Engineer: The target is holo-[acyl-carrier-protein] synthase from Gloeobacterales.

Target sequence: MAGQTFLHRIGTDLVHIPRIEGMLERYGKQFLNRVYTEGEQHYCLASKPHRANRLAGRWAAKEAVTKALGTGWRGVGYRDIEVVRLASGEPTICLNGRAVLLVERFGRLDWQVSFSHDREYAVATVSVIGFF

Starting binder: GKKKSKLKKDLLELLDEIEDDEDLQEEDKKYPDYRKAAKKELKSYLKNLEISDDEDIDIDDFLDETMDHMSPGSSFFVLQAFLDLSTKLKKKNQ

Folding the sequences together gives this model.
């Protein structure tokens, strides 16, 4: 009767960076404030040449999280799934607001996230392990 | 702030005004099923939104609630349509 992992999932998503550039150009702060937390905006916008791929990566990570959980977006906003940076500089996933309700039946969740981009595409891959 | 019932009514009216493809970006015209489904879902949510205590609400809070209760994760089409409607709603309620 050893303990067991109740959740061990992976999710990935690919985003066309020019789409993010277009949204930023057309909607500016309206786009940013709908999708990204203040912390995410601070990091992503800190480097002008990299802002679009950073924003695309965070979008991809949010989509990847919903795929890993298999829950979709019902009642959850984009800002409820946040990419945060640890003191080490390592990125991870933080669930807030209504997203916490999606996972409340699990104990502590351990997330990992990895980003890459090449030319016009950004990708994020997430993994999650949940115990009780 | 504005009455939540007025914002709901105004948003439904605006949604009916742009049900056709008139506000679409060129790249979005290739995926009409996603756009139509997203607008139908928004319309359904708004029509079923019950307002038992019609308090004033900040327009950005109303828009956040509306977006959070949809299933927007399928595409940028949902977000883009919503942002266009949000701009129009704010203009209508200046």
């Amino acid at each position: 009767m050893a303990g067991q992992t109740f959740l061990h999932r992976i999710g990935t998503d690919l985003v066309h960076i020019p789409r993010i550039e277009g949204m930023l150009e057309r909607y500016g702060k309206q786009f940013l404030n709908r999708v990204y937390t203040e912390g995410e905006q601070h990091y992503c916008l800190a480097s002008k040449p990299h802002r679009a791929n950073r924003l695309a990566g965070r979008w991809a990570a949010k989509e990847a999280v919903t795929k890993a959980l298999g829950t979709g977006w019902r009642g959850v906003g984009y800002r409820d799934i946040e990419v945060v940076r640890l003191a080490s500089g390592e990125p991870t996933i933080c669930l807030n607001g209504r997203a916490v309700l999606l996972v409340e039946r699990f104990g502590r969740l351990d997330w990992q996230v990895s980003f890459s981009h090449d030319r016009e595409y950004a990708v994020a891959t997430v993994s999650v392990i949940g115990f009780f | 702030g504005k009455k939540k019932s007025k914002l709901k009514k105004d948003l439904l009216e605006l949604l009916d005004e742009i049900e056709d493809d008139e506000d679409l970006q060129e790249e979005d015209k290739k995926y009409p099923d996603y756009r139509k489904a997203a607008k139908k879902e928004l319309k359904s949510y708004l029509k079923n939104l019950e307002i038992s205590d019609d308090e004033d609400i900040d327009i950005d809070d109303f828009l956040d609630e509306t977006m959070d209760h949809m299933s927007p994760g399928s595409s940028f089409f949902v977000l883009q349509a919503f942002l266009d409607l949000s701009t129009k709603l704010k203009k209508k309620n200046q």

What is the site like?

Analyst: It is mostly helical. The target offers hydrophobic M23, F31, V35 and W59, along with the arginines R19, R26 and R34. All structures and outcomes here come from computational prediction, not from measurement.

Engineer: The starting binder is our running best. What does Y34→E/Q80→N do to it?

Analyst: Binder Y34 has no stable contact, while Q80 rests against target M23 and Y27. Predicted affinity falls. N80 keeps both partners and hydrogen-bonds to Y27, but binder F76 loses target M23. The shorter amide may disturb nearby packing.

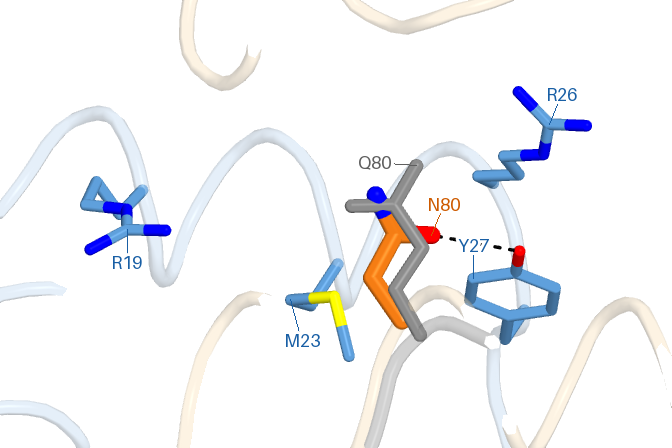
Q80→N, with the old side chain gray, the new one orange, and target residues including M23 and Y27 blue. Throughout, dashed lines are the polar contacts of just the one model drawn; the text counts only contacts that most of the models share.

Engineer: And L79→G/T87→H?

Analyst: Binder L79 nestles among target M23, F31, R34, V35 and W59, and T87 hydrogen-bonds to target Q30. Predicted affinity falls sharply, with no reliable bound arrangement. Glycine probably leaves the hydrophobic patch unfilled, though H87 may contribute.

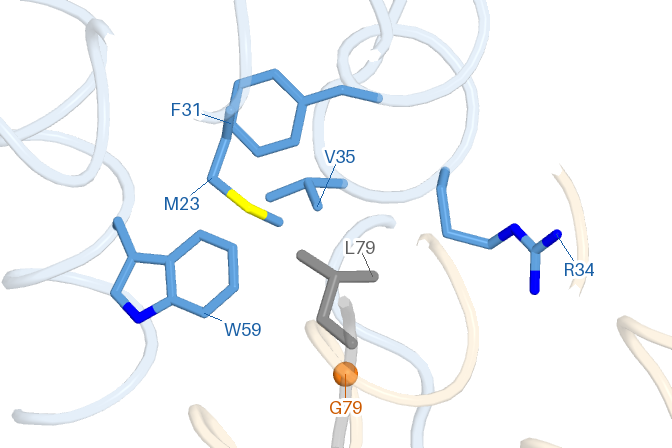
L79→G among target M23, F31, R34, V35 and W59.

Engineer: What about L63→R/L79→K?

Analyst: Binder L63 lies against target R34, which L79 also touches. The pair is predicted to be very harmful, and the binder cannot be placed confidently. Positive charges beside an arginine, one in hydrophobic surroundings, are a likely cause.

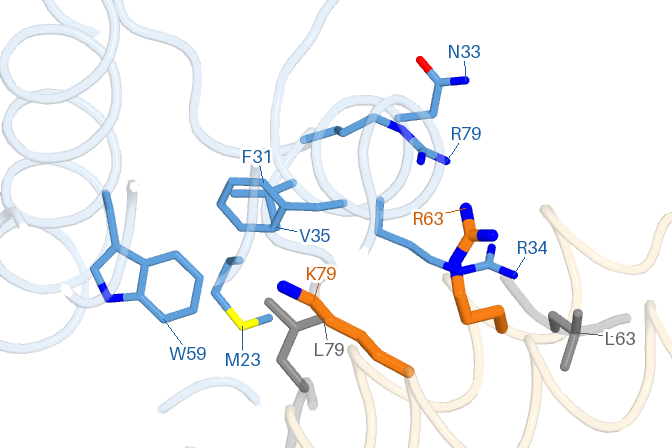
L63→R/L79→K laid onto the earlier pose, near target F31, R34 and W59.

Engineer: How does E27→Q/G73→M fare?

Analyst: Binder E27 forms a salt bridge with target R19, and G73 grazes target E63, W73 and Y78. Predicted affinity is about the same. Both new side chains only brush the target, so that bridge seems dispensable here. Neither substitution is kept.

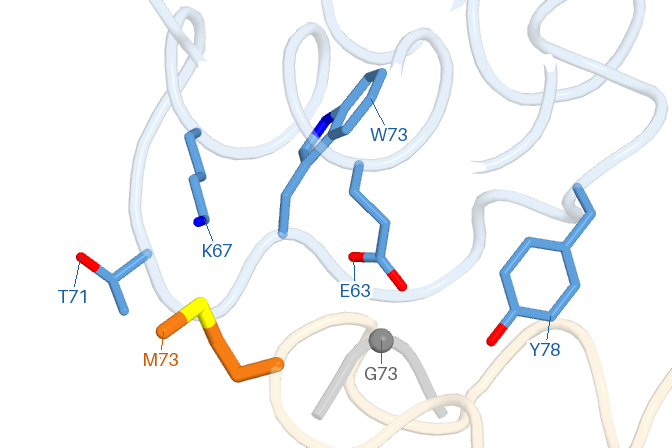
G73→M near target E63, W73 and Y78.

Engineer: And E27→D/Q80→N?

Analyst: These alter the bridge to target R19 and the packing against target M23 and Y27. Predicted affinity is lower. Binder D27 makes no lasting contact, D28 loses its own bridge, and F76 again leaves target M23, although N80 hydrogen-bonds to target Y27. Suspicion falls on N80, but no mutant isolates it.

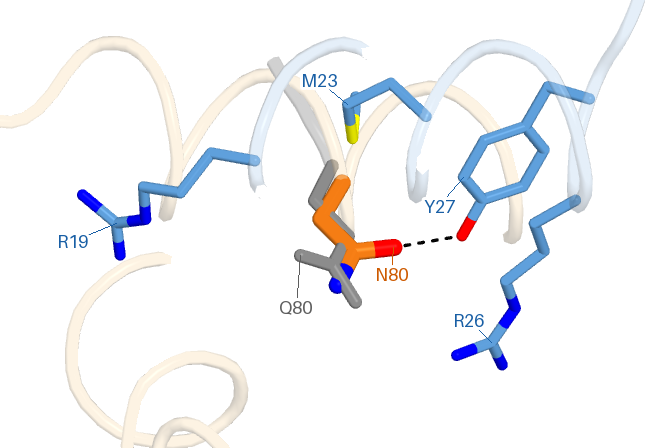
Q80→N beside target M23, R26 and Y27.

Engineer: What happens with D64→Q/L83→R?

Analyst: Binder D64 pairs with target R34, and L83 sits against target Y27, Q30 and F31. Predicted affinity is far lower, and no dependable complex emerges. Removing a salt bridge while charging a hydrophobic contact could explain it.

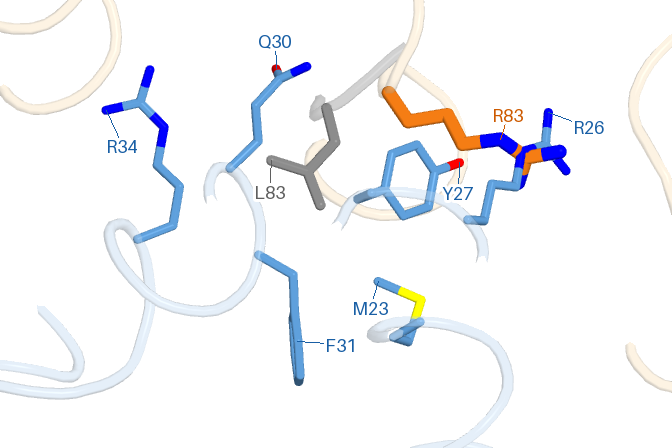
L83→R laid onto the earlier pose, near target Y27, Q30 and F31.

Engineer: What about Q25→K/L63→Q?

Analyst: Binder Q25, in a loop, has no steady partner, and L63 touches target R34. Predicted affinity rises, making this the running best. Q63 keeps the packing and adds a hydrogen bond to R34, while K25 stays free. Binder D21 and D23 gain bridges to target R26, as binder D28 and D64 lose theirs, so the benefit may reflect a wider adjustment.

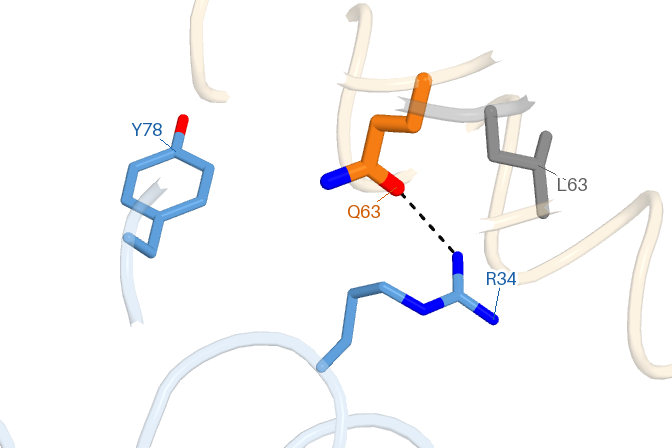
L63→Q near target R34 and Y78, with the old binder laid onto the new pose.

Engineer: From there, F76→Y/L83→K?

Analyst: Binder F76 contacts target R19, I20, M23 and W59, while L83 meets target Y27, Q30, F31 and now R34. Predicted affinity falls steeply, leaving the pose uncertain. Both substitutions put polar groups where burial is probably costly.

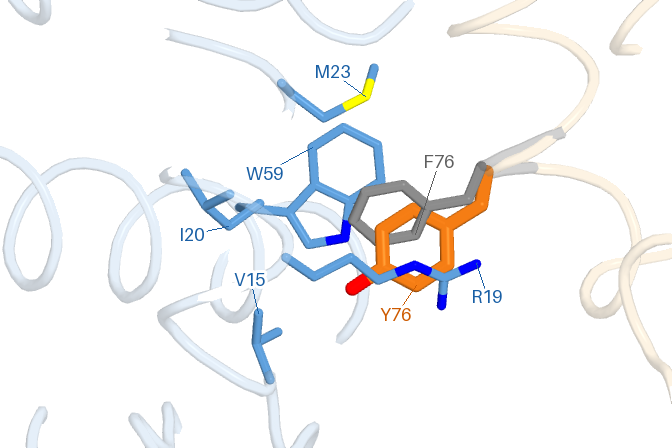
F76→Y laid onto the earlier pose, near target I20, M23 and W59.

Engineer: And Q63→F/T87→K?

Analyst: Binder Q63 and T87 hydrogen-bond to target R34 and Q30 respectively. The mutant is predicted to be harmless, but is not kept. F63 lies against target R34 and Y78, and K87 bonds to the backbone of target R26. These may offset lost salt bridges to target R19 and R26.

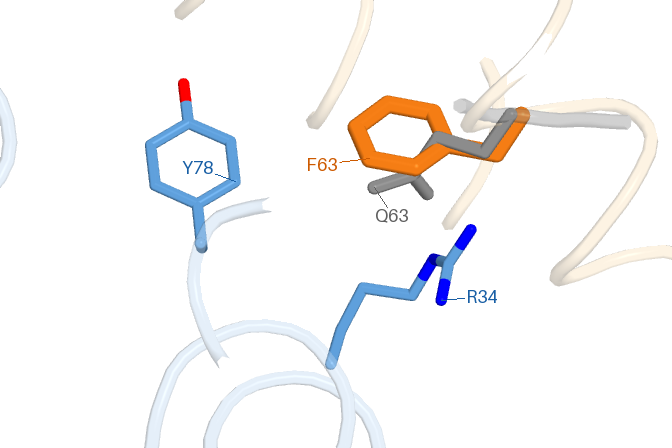
Q63→F beside target R34 and Y78.

Engineer: How about E27→I/F76→V?

Analyst: Binder E27 bridges to target R19, and F76 spans target R19, I20, M23 and W59. The pair is predicted to be harmful. Both replacements make only glancing contact, and valine is probably too small to stand in for the ring.

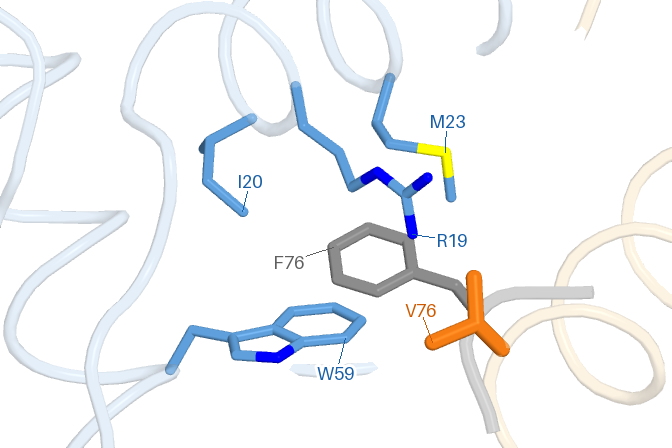
F76→V near target R19, I20, M23 and W59.

Engineer: What does L24→M/L79→G do?

Analyst: Binder loop residue L24 leans on target R26, and L79 occupies the hydrophobic patch. Predicted affinity is much lower, with no trustworthy placement. Every mutant lacking L79 behaves this way, which suggests it is an anchor.

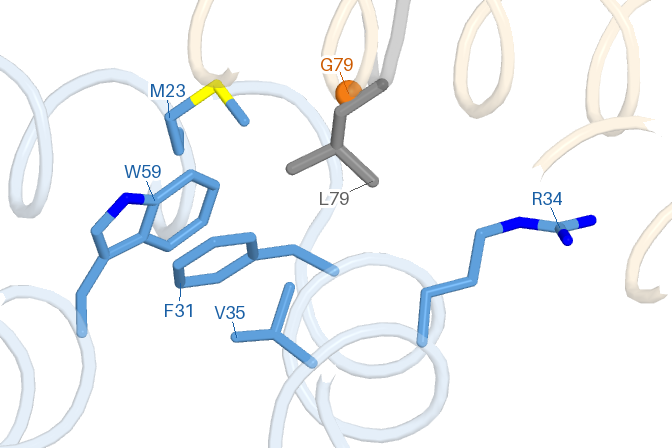
L79→G with target M23, F31, R34, V35 and W59.

Engineer: And D60→E/Q63→T?

Analyst: Both binder residues hold target R34, D60 by a salt bridge and Q63 by a hydrogen bond. Predicted affinity falls. The replacements still touch R34 but lose those side-chain bonds, and bridges to target R19 and R26 go too, though binder D64 regains its bridge. Side-chain reach may matter here.

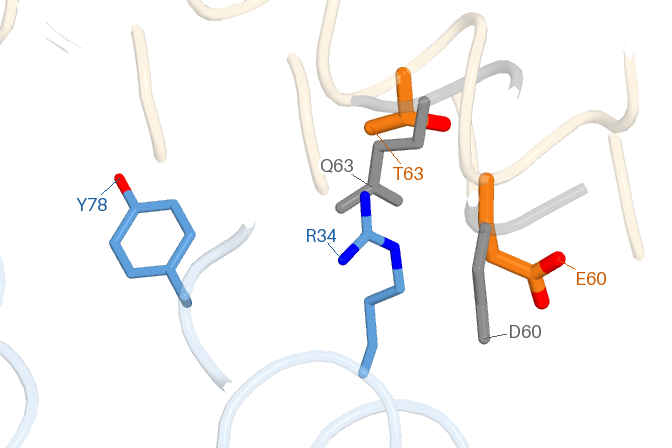
D60→E/Q63→T beside target R34 and Y78.

Engineer: What about Y34→E/S86→K?

Analyst: Binder Y34 now rests on target R19, and S86 hydrogen-bonds to target R34. This is predicted to be helpful and becomes the running best. Binder E34 forms a salt bridge with R19, plausibly outweighing K86's positive charge near target R34. Y34→E earlier accompanied a loss, but with N80 and in a design where it had no steady contact.

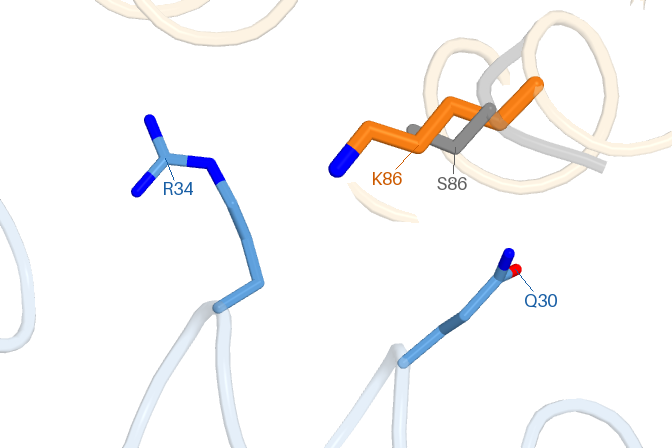
S86→K near target Q30 and R34.

Engineer: On that design, K25→S/Q63→H?

Analyst: Binder K25 skims target E25, and Q63 bonds to target R34. Predicted affinity is higher, so both substitutions carry forward. H63 retains the hydrogen bond and packing, while S25 has no stable contact. Binder K86 no longer sits close to R34, which may relieve repulsion.

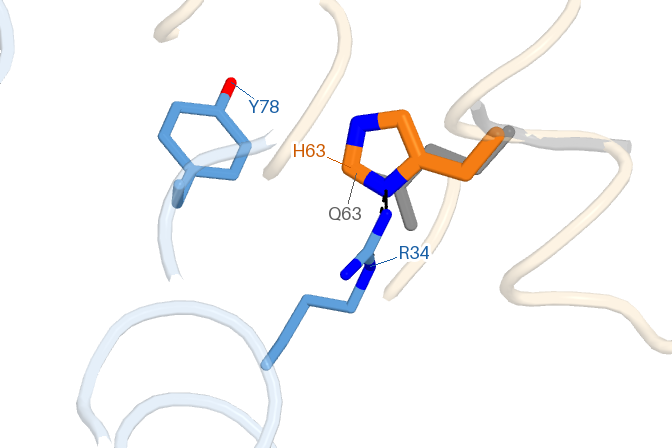
Q63→H beside target R34 and Y78.

Engineer: And D68→N/K90→R?

Analyst: Binder D68 hydrogen-bonds to target R74 and G75 and bridges to target R98, while K90 grazes target Q30. Predicted affinity is essentially unchanged, and the running best stands. N68 keeps only the G75 bond and R90 still grazes Q30, so this bridge appears expendable.

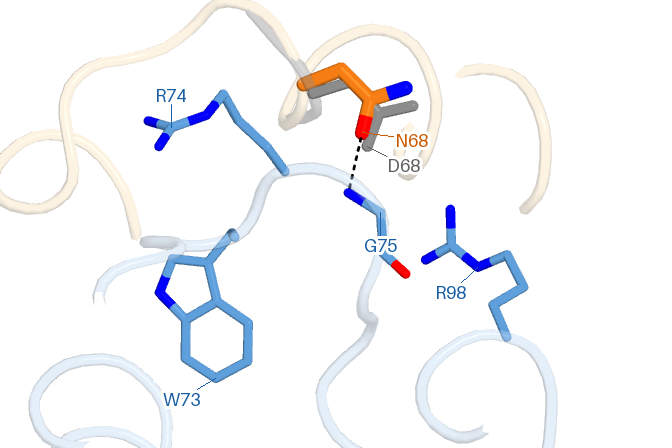
D68→N near target R74, G75 and R98.

Engineer: How does Y31→D/H63→D fare?

Analyst: Binder Y31 lies against target R19, and H63 bonds to target R34. The pair is predicted to be strongly harmful. Each aspartate forms a salt bridge with its arginine, while binder E27 loses its packing against target H16, P18 and R19. The contacts do not fully explain so large a drop.

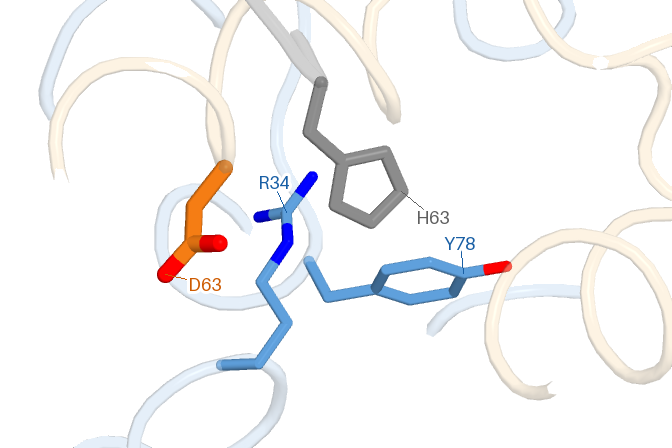
H63→D beside target R34 and Y78.

Engineer: What about E34→R/D64→Y?

Analyst: Binder E34 bridges to target R19, and D64 to target R34 and R98. Predicted affinity falls a long way. The new arginine faces R19's like charge, while Y64 hydrogen-bonds to target R34 and touches target V76 and G77. Lost charge pairing is the likely cause.

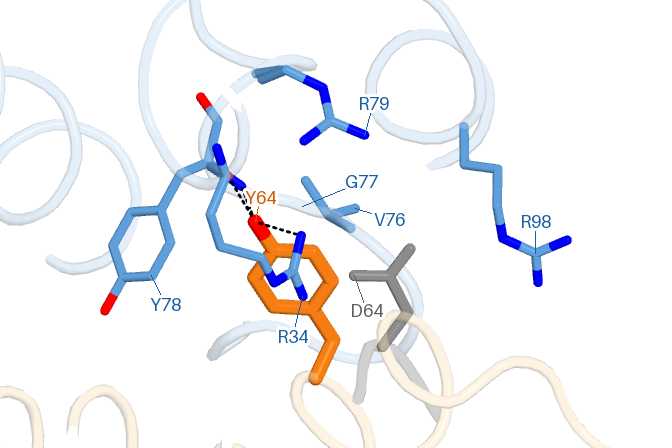
D64→Y near target R34, V76, G77 and R98.

Engineer: Which design is best overall?

Analyst: The one carrying Q25→S/Y34→E/L63→H/S86→K relative to the start. Its predicted affinity is far higher, and its interface is confidently modelled.

Its sequence is: GKKKSKLKKDLLELLDEIEDDEDLSEEDKKYPDERKAAKKELKSYLKNLEISDDEDIDIDDFHDETMDHMSPGSSFFVLQAFLDLKTKLKKKNQ

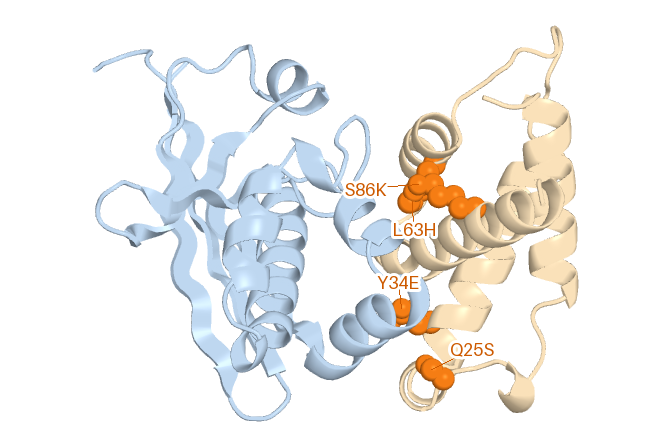
The final complex, with the target pale blue, the binder pale orange and side chains that differ from the start as orange spheres.

Engineer: What does this target want from a binder?

Analyst: The predictions favor a hydrophobic helix face, with binder F76, L79 and L83 covering target M23, Y27, F31, V35 and W59. Around it they favor acids facing arginines: binder E34 to target R19, D60 to target R34, D64 to target R34 and R98, and D84 to target R26. At binder position 63, they favor histidine or glutamine, each able to pack against and hydrogen-bond to target R34, with phenylalanine apparently tolerated.

Because the substitutions come in pairs, individual roles are inferred. Still, the predictions argue against shrinking the hydrophobic anchors or making them polar, shortening binder Q80, or facing target R19 with a positive charge. They also disfavor swapping binder Y31 and H63 together for aspartates, even though that adds salt bridges.